# Nanobody recognition of a nuclear transport factor 2 family protein

The target is a nuclear transport factor 2 family protein from Flavobacteriaceae, or possibly one domain of it.

Target sequence: MNPKKVLAKKYFIAFHNGNINEVHSYLTEDCMVQYGIEKPIKAREFFKQTAVMISTLKFETRNFYTSPNSNKVLVDFSYTTPNTEKDTSKTIDAIDIISFDRNNKIKNITVIPNQ

Starting nanobody: QVQLQESGGGLVQAGGSLRLSCAAAGRTSSIFIVGWFRQAPGKEREFVGTMPWSGGSTYYADSVKGRFIISRDNAKNTVYLQMNSLKPEDTAVYYCAADRRGPLLSENADYWGQGTQVTVSS

Co-folded model of the target and the binder:
């Protein structure tokens, strides 16, 4: 099994549980996050900005994909927004592309939400 | 489906304070995240700060952190930007923005107000 797939799973579990210190332990210091068509920002900045929002979401992970010798793992998942009194929850399908450096640390995360 | 209207801009001396309001109307229950941007003459619009529509943790650009406070009055569907210790560099048109998707408030937000001018004189 590609060890990057195991690391991507650990990252995703830590992220879902809100274990932010553990999340950062998987990342390079200069790790970048790109959400959709937005400009990339530092991962520390992304998680600070989004932490409370992310904690209100429900995640469903479907599959992890990689190939031999790849530095990337693709994660097929969805997230569901909370119900409100006036609106029903929404489920958004997305792909994470998780890129690793030579030391098996995550250096880039691209999030591609289905529009 | 959502209309945003800023108010409370004006002229203020450096070191002073000003509170901006953003009234949201329409299908406001569809808003997931809300916040503020600003645009100085000849510059690109820049992020100021954000909060979840439901309330809770706020996040600010480094240039305003510790000086600006975002809050919301749920009963009035109004978001505020309290600006303290104002500097001439804070002179800009301030925009309220809101998005239905989250988790990031960006230049691609679904809804924008028309802006309110803030001018900080020395």
């Amino acid at each position: 099994m590609n060890p990057k797939k195991v690391l991507a799973k650990k990252y995703f579990i830590a992220f879902h549980n809100g274990n932010i210190n553990e999340v950062h332990s998987y990342l390079t210091e200069d790790c970048m996050v790109q959400y959709g068509i937005e400009k990339p920002i530092k991962a520390r900045e992304f998680f600070k900005q989004t932490a409370v929002m992310i904690s209100t979401l429900k995640f469903e992970t479907r599959n992890f994909y990689t190939s031999p010798n790849s530095n990337k793992v693709l994660v097929d998942f969805s997230y569901t927004t909370p119900n409100t009194e006036k609106d029903t929850s929404k489920t958004i399908d997305a792909i994470d592309i998780i890129s690793f450096d030579r030391n098996n640390k995550i250096k880039n995360i691209t999030v591609i939400p289905n529009q | 489906q959502v209309q945003l209207q800023e108010s409370g801009g004006g002229l203020v001396q450096a070191g002073g304070s000003l509170r901006l309001s953003c009234a949201a109307a329409g299908r406001t229950s569809s808003i997931f995240i809300v916040g503020w941007f600003r645009q100085a003459p000849g510059k690109e619009r820049e992020f100021v700060g954000t909060m979840p529509w439901s309330g809770g943790s706020t996040y600010y650009a480094d240039s305003v952190k510790g000086r600006f406070i975002i809050s919301r009055d749920n009963a009035k569907n109004t978001v505020y930007l309290q600006m303290n210790s104002l500097k001439p560099e804070d002179t800009a048109v301030y925009y309220c923005a809101a998005d239905r998707r989250g988790p990031l408030l960006s230049e691609n937000a679904d809804y924008w107000g028309q802006g309110t001018q803030v001018t900080v004189s020395s």

The site combines a helical face on the target, carrying Gln49, Val52 and Met53, with neighbouring Tyr35, Glu38, Leu57 and Gln115. The nanobody's CDR1 and CDR2 loops rest against the helix, while CDR3 reaches both helix and neighbours. Numbering is sequential along each chain, without an antibody scheme.

None of these nanobodies has been made or assayed, so all structures and binding effects are predictions. Each variant is compared with the reference, the best design up to that point.

## D99S and R101Y

With D99S and R101Y, computed binding goes down. In CDR3, Asp99 has no steady target contact, whereas Arg101 packs and hydrogen-bonds with the target's Gln115. Losing arginine's long hydrogen-bond donor may matter, but the variant cannot be placed reliably.

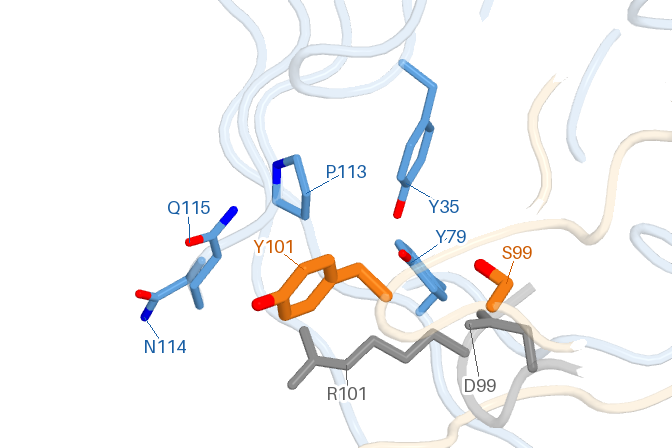
R101Y and D99S near target Tyr35, Tyr79 and Gln115, with old side chains gray, new ones orange and target residues blue. Here and below, any dashes link polar atoms that lie close in one sampled model; the text counts only contacts that most of the models share.

## Y59V and L105M

The Y59V, L105M variant is predicted to bind more weakly. Tyr59 in CDR2 lies against the target's Gln49, which a short valine may not reach; Leu105 in CDR3 has no steady partner. The new binding geometry is uncertain.

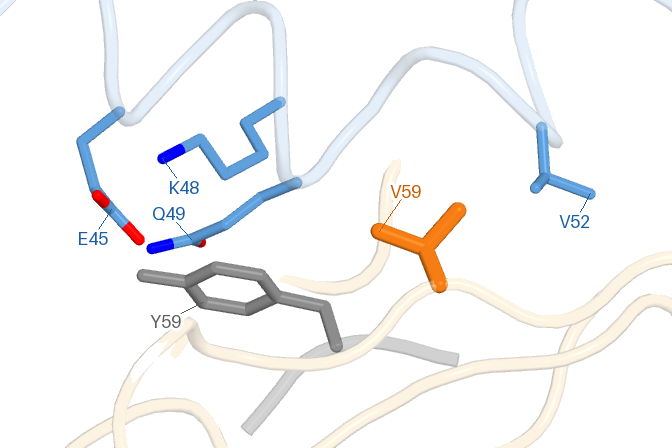
Y59V near target Lys48, Gln49 and Val52.

## F32Y and S106N

Combining F32Y with S106N sends computed binding sharply down, leaving no dependable pose. Phe32 in CDR1 sits on the target's Met53 and Leu57, a nonpolar surface that may disfavor an added hydroxyl. Asparagine could also disturb the hydrogen bond from Ser106 in CDR3 to target Glu38.

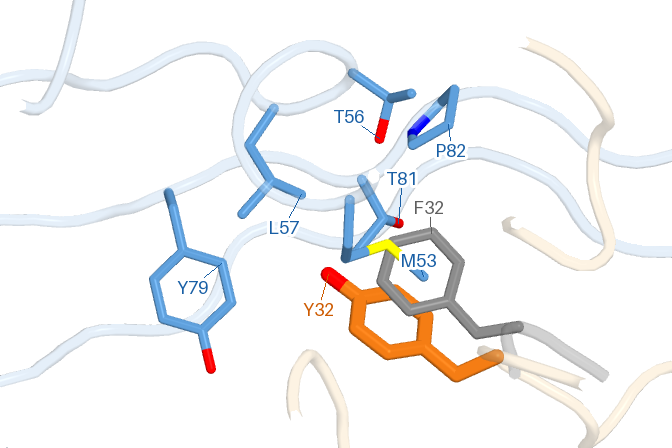
F32Y near target Met53, Leu57 and Pro82.

## I33F and S57R

I33F with S57R is predicted to bind much more weakly. The nanobody's Ile33 and Ser57 touch the target helix at Met53 and Val52, respectively. Both replacements are bulkier and might crowd it, although no reliable pose shows this.

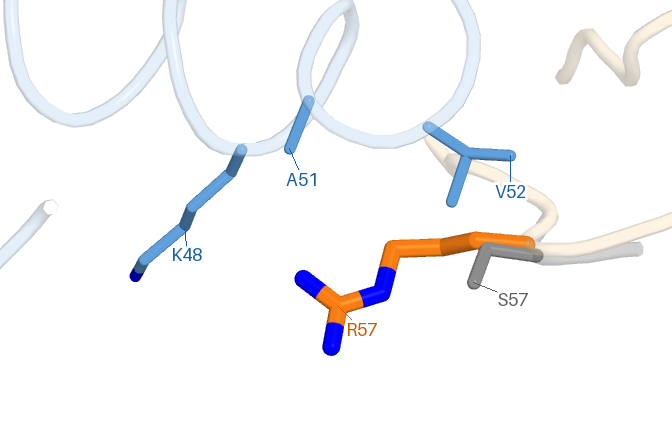
S57R, overlaid on the reference pose, near target Lys48, Ala51 and Val52.

## G102F and P103T

Computed binding falls with G102F and P103T, and the pose becomes uncertain. In CDR3, Gly102 makes a backbone hydrogen bond to target Tyr35, and Pro103 nestles against target Tyr35, Thr50 and Met53. Glycine permits unusual backbone angles and proline restricts them, so replacing both may reshape the loop.

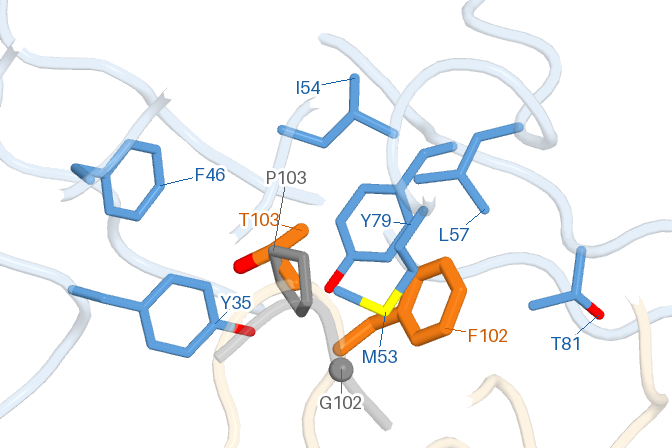
G102F and P103T near target Tyr35, Phe46 and Met53.

## R101H and S106H

R101H and S106H together lower computed binding. The original residues hydrogen-bond to the target's Gln115 and Glu38, respectively. Histidine can form such bonds too, but its ring has a different reach, and the variant finds no clear placement.

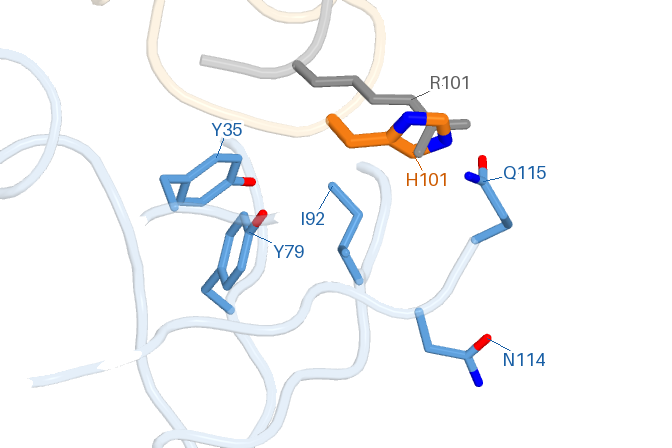
R101H near target Ile92, Asn114 and Gln115.

## I33H

I33H alone is predicted to bind far more weakly, without a trustworthy pose. Ile33 in CDR1 presses on the target's Met53. Since the earlier variant containing Phe33 also suffers, a branched aliphatic side chain may fit here better than a ring.

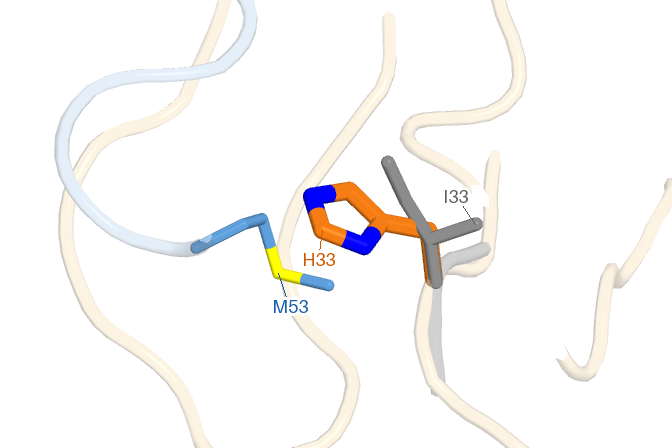
I33H, overlaid on the reference pose, beside target Met53.

## D99S and R100E

With D99S and R100E, computed binding goes up, and this variant becomes the reference. Position 99 still has no steady target contact. Arg100 only grazes the target's Lys90, a like charge, whereas Glu100 packs against it and forms a salt bridge. Charge reversal is the likely benefit, though it is not tested alone.

The nanobody also shifts. Its Phe32, Phe47 and Thr50 gain contact with target Pro82, Gln49 and Val52, respectively. Its Pro52 leaves target Met53, its Ser57 leaves target Val52, and its Gly102 loses the bond to target Tyr35.

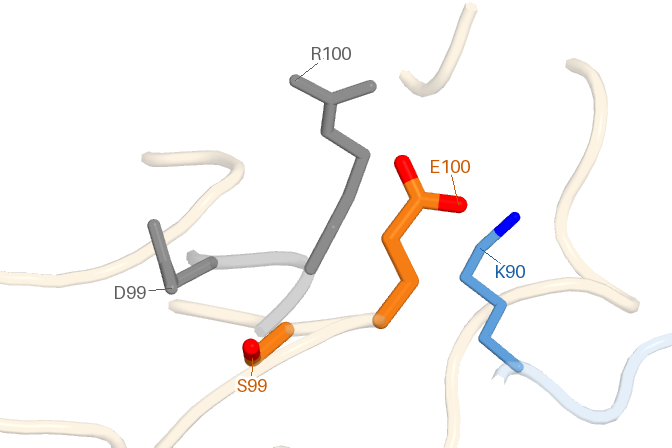
R100E and D99S, with target Lys90.

## I31P and F32M

I31P plus F32M brings a steep drop in computed binding and no settled pose. In CDR1, the backbone of Ile31 hydrogen-bonds to target Thr84, and Phe32 lies among target Met53, Leu57, Thr81 and Pro82. Proline may distort the loop, while methionine lacks the ring's broad packing face.

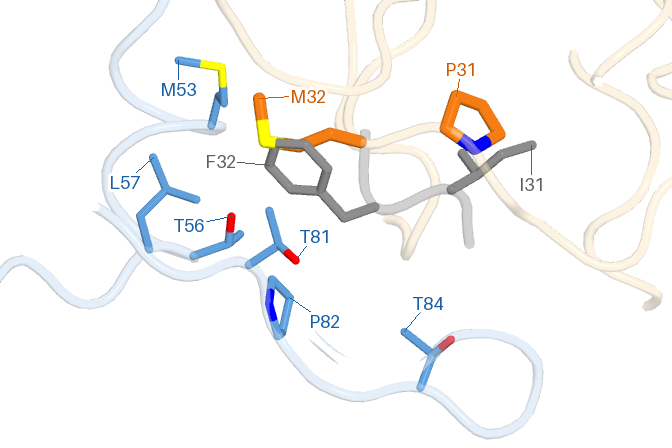
F32M and I31P near target Met53, Leu57, Pro82 and Thr84.

## I31N

The I31N variant is predicted to bind much more weakly and cannot be positioned with confidence. Asparagine could in principle keep the backbone bond to target Thr84, so that contact does not explain the loss. Isoleucine may instead support the shape of CDR1.

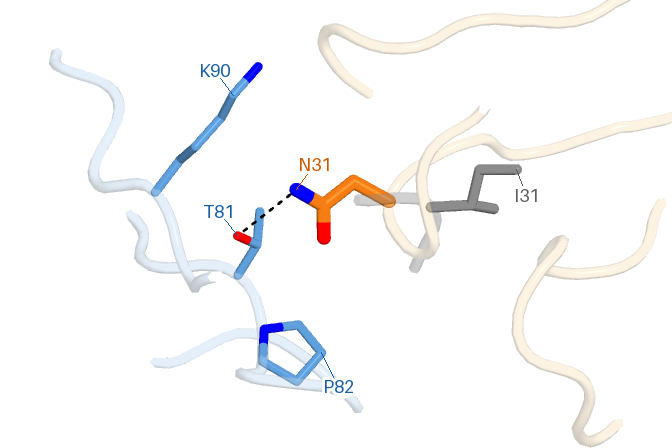
I31N near target Thr81, Pro82 and Lys90.

## E100V and G102R

Computed binding drops steeply with E100V and G102R, and the pose is unresolved. Valine cannot keep the salt bridge to target Lys90. Arginine also adds bulk and charge where Gly102 only brushes target Tyr35, Met53 and Tyr79. Either change could be responsible.

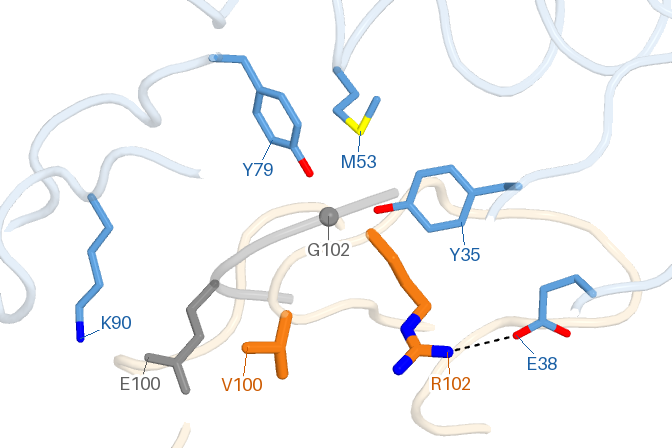
G102R and E100V near target Tyr35, Met53, Tyr79 and Lys90.

## P52A

P52A is predicted to bind more tightly and is carried forward. Pro52 in CDR2 packs against the target's Val52 and Thr56, which alanine only skims, and the salt bridge from framework Glu44 to target Lys39 disappears. These losses do not explain the gain; perhaps alanine lets the loop relax.

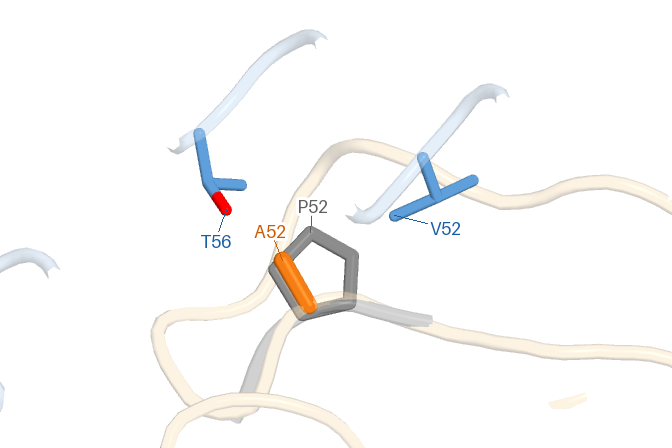
P52A beside target Val52 and Thr56.

## R101Y

On its own, R101Y lowers computed binding. Arg101 now hydrogen-bonds through its backbone to target Tyr79 and also bonds to the backbone of target Asn114. Tyrosine gives up both and leans on target Lys90, apparently a poor exchange.

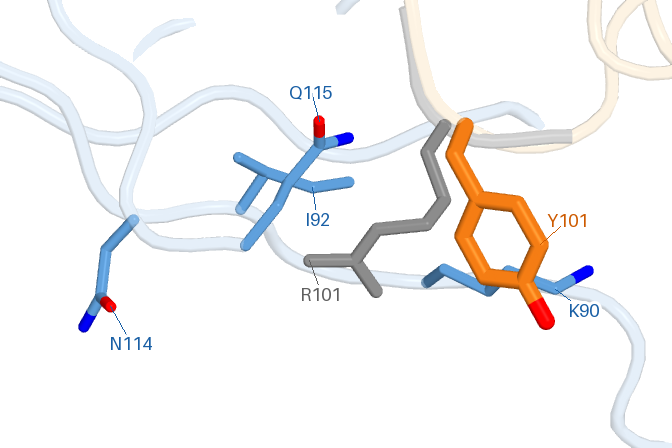
R101Y near target Lys90, Ile92, Asn114 and Gln115.

## E100Y and R101Y

The E100Y, R101Y pair is predicted to bind more weakly. Tyr100 scarcely reaches target Lys90, so the salt bridge is gone. Tyr101 keeps the backbone bond to target Tyr79 and packs against target Lys90, Ile92 and Gln115, but loses the bond to Asn114. The nanobody's Ser29 and Trp53 also leave target Glu85 and Thr84. Aromatic packing seems not to replace the polar contacts.

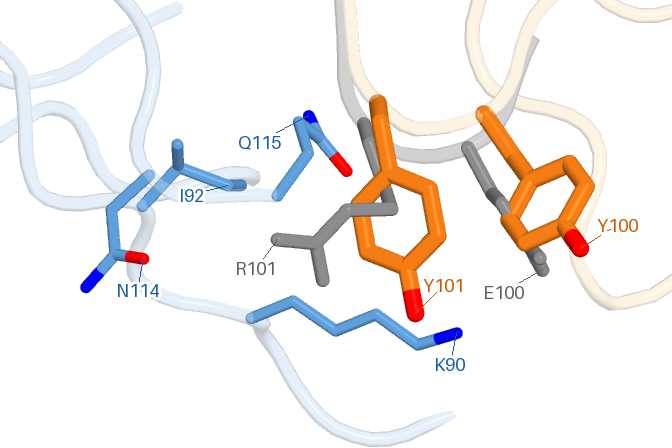
R101Y and E100Y near target Lys90, Ile92 and Gln115.

## T58F and R101I

Computed binding goes down with T58F and R101I. Position 58 in CDR2 only grazes target Val52, before and after. Ile101 meets target Ile92 but forfeits the bonds to target Tyr79 and Asn114. Elsewhere the nanobody gains contacts with target Ser55 and Thr56 and loses others with Thr84 and Tyr35. Every variant replacing Arg101 scores below its reference, suggesting that arginine's reach and hydrogen bonding suit this spot.

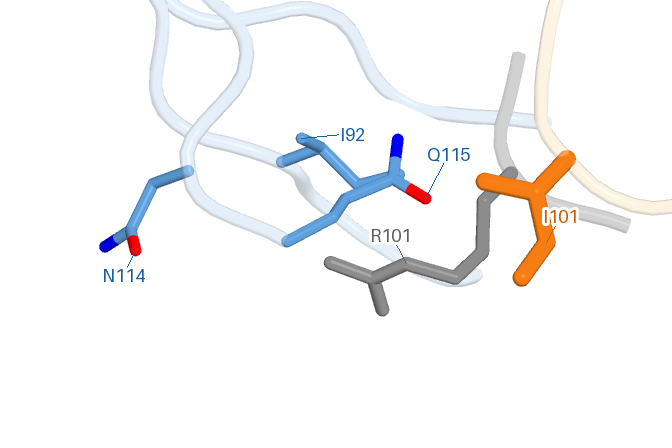
R101I near target Ile92, Asn114 and Gln115.

## P103F and L104S

P103F with L104S is predicted to bind far more weakly, with no credible pose. Pro103 rests on the target's Tyr35 and Met53, while Leu104 makes only slight contact with its Gln49. Losing the proline therefore looks the likelier cause.

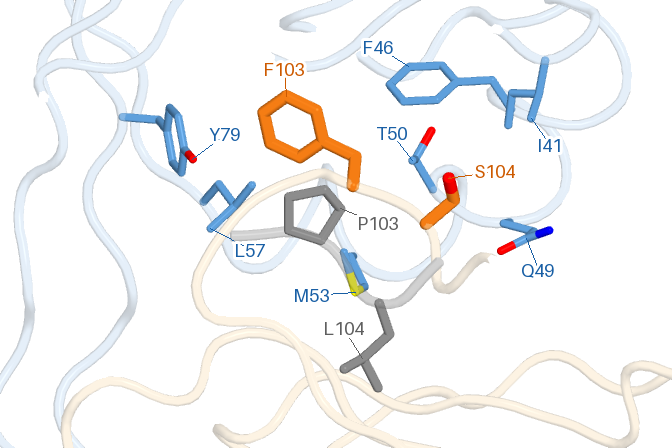
P103F and L104S near target Phe46, Gln49 and Met53.

## L105Y and N108Y

With L105Y and N108Y, computed binding rises sharply, giving a new reference. Tyr105 keeps leucine's contacts with target Tyr35, Phe46 and Gln49 and extends to Ile41. Tyr108 packs against target Tyr35 and Glu38, as asparagine does, but without the backbone bond to Glu38. The rings probably cover this partly aromatic surface more fully, though their contributions cannot be separated.

In CDR1, Ser29 trades target Glu85 for Lys86 and a hydrogen bond to Asp87, and Ser30 bonds to target Lys90. The nanobody's Trp53 leaves target Thr84, and its Asp62 loses a salt bridge to target Lys48.

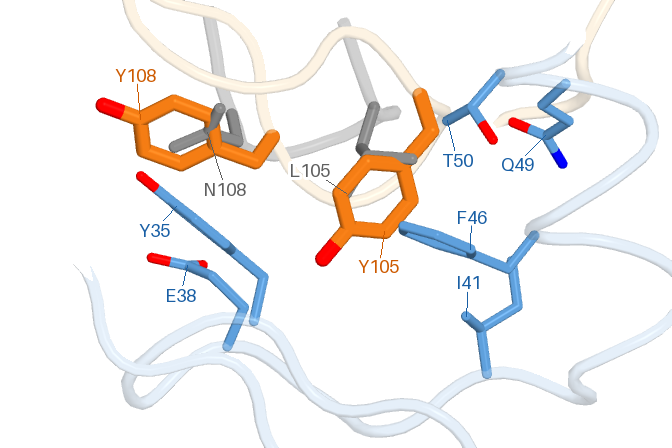
L105Y and N108Y near target Tyr35, Glu38, Ile41 and Phe46.

## P103H and Y105W

The P103H, Y105W variant is predicted to bind much more weakly, and its placement is doubtful. Histidine removes the compact proline from target Tyr35 and Met53. Tryptophan may also be too large for tyrosine's place beside target Ile41 and Phe46.

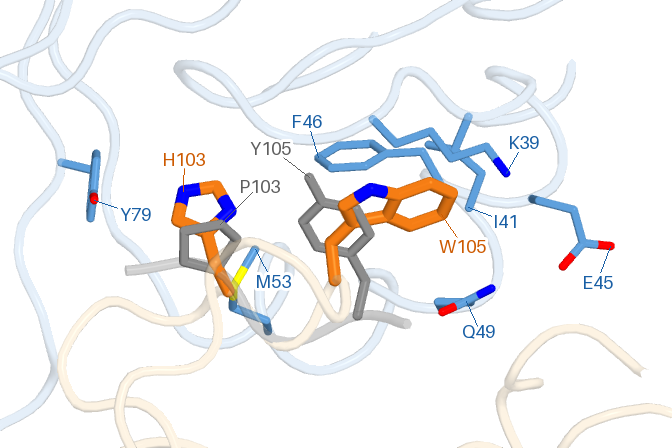
Y105W and P103H, overlaid on the reference pose, near target Ile41, Phe46 and Met53.

## P103F

P103F alone takes computed binding far down. Phenylalanine retains contact with target Tyr35 and Met53, reaches Thr50 and Leu57, and adds a backbone bond to Glu38. However, the nanobody shifts: its Trp53 and Ser57 gain bonds to target Asp87 and Val52, while its Ser29 loses hold of target Thr84 and Lys86. A wider local footprint need not improve the whole fit, and proline's small, rigid ring may keep the loops in register.

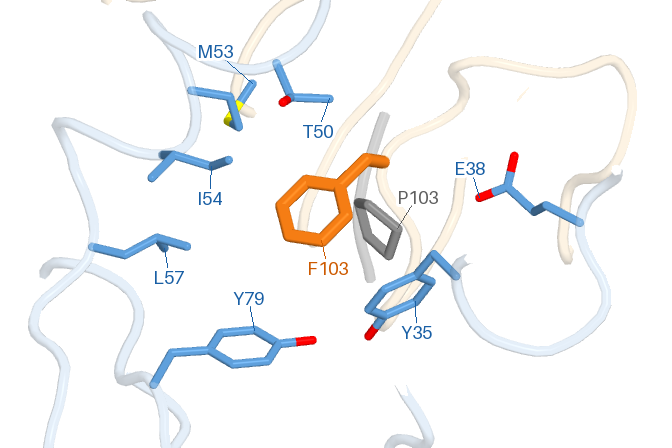
P103F near target Tyr35, Thr50, Met53 and Leu57.

## What the target wants

The best design overall carries P52A, D99S, R100E, L105Y and N108Y. It has a confidently modelled interface and is predicted to bind far more tightly than the starting nanobody.

Final nanobody: QVQLQESGGGLVQAGGSLRLSCAAAGRTSSIFIVGWFRQAPGKEREFVGTMAWSGGSTYYADSVKGRFIISRDNAKNTVYLQMNSLKPEDTAVYYCAASERGPLYSEYADYWGQGTQVTVSS

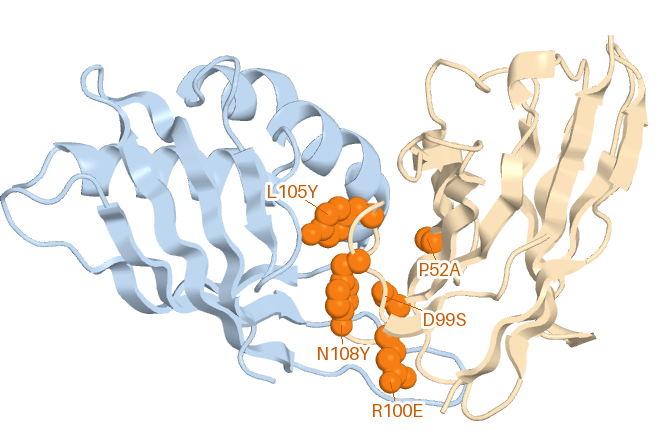
The final complex, with the target pale blue, the nanobody pale orange and the mutated side chains as orange spheres.

The predictions favor nonpolar packing around the target's Met53, supplied by the nanobody's Phe32, Ile33 and Pro103. They favor tyrosines at binder positions 105 and 108, tested as a pair, over the surface around target Tyr35. At the polar margin, they favor an acidic residue at 100 facing target Lys90, and arginine at 101 reaching toward the target's C-terminus. Isoleucine is preferred at binder position 31, and alanine over proline at 52.

The changes to avoid, on these predictions, are rings at binder position 33, bulk at 102, and replacement of Ile31, Arg101 or Pro103. The evidence at 102 is less direct, since it comes only from paired mutations.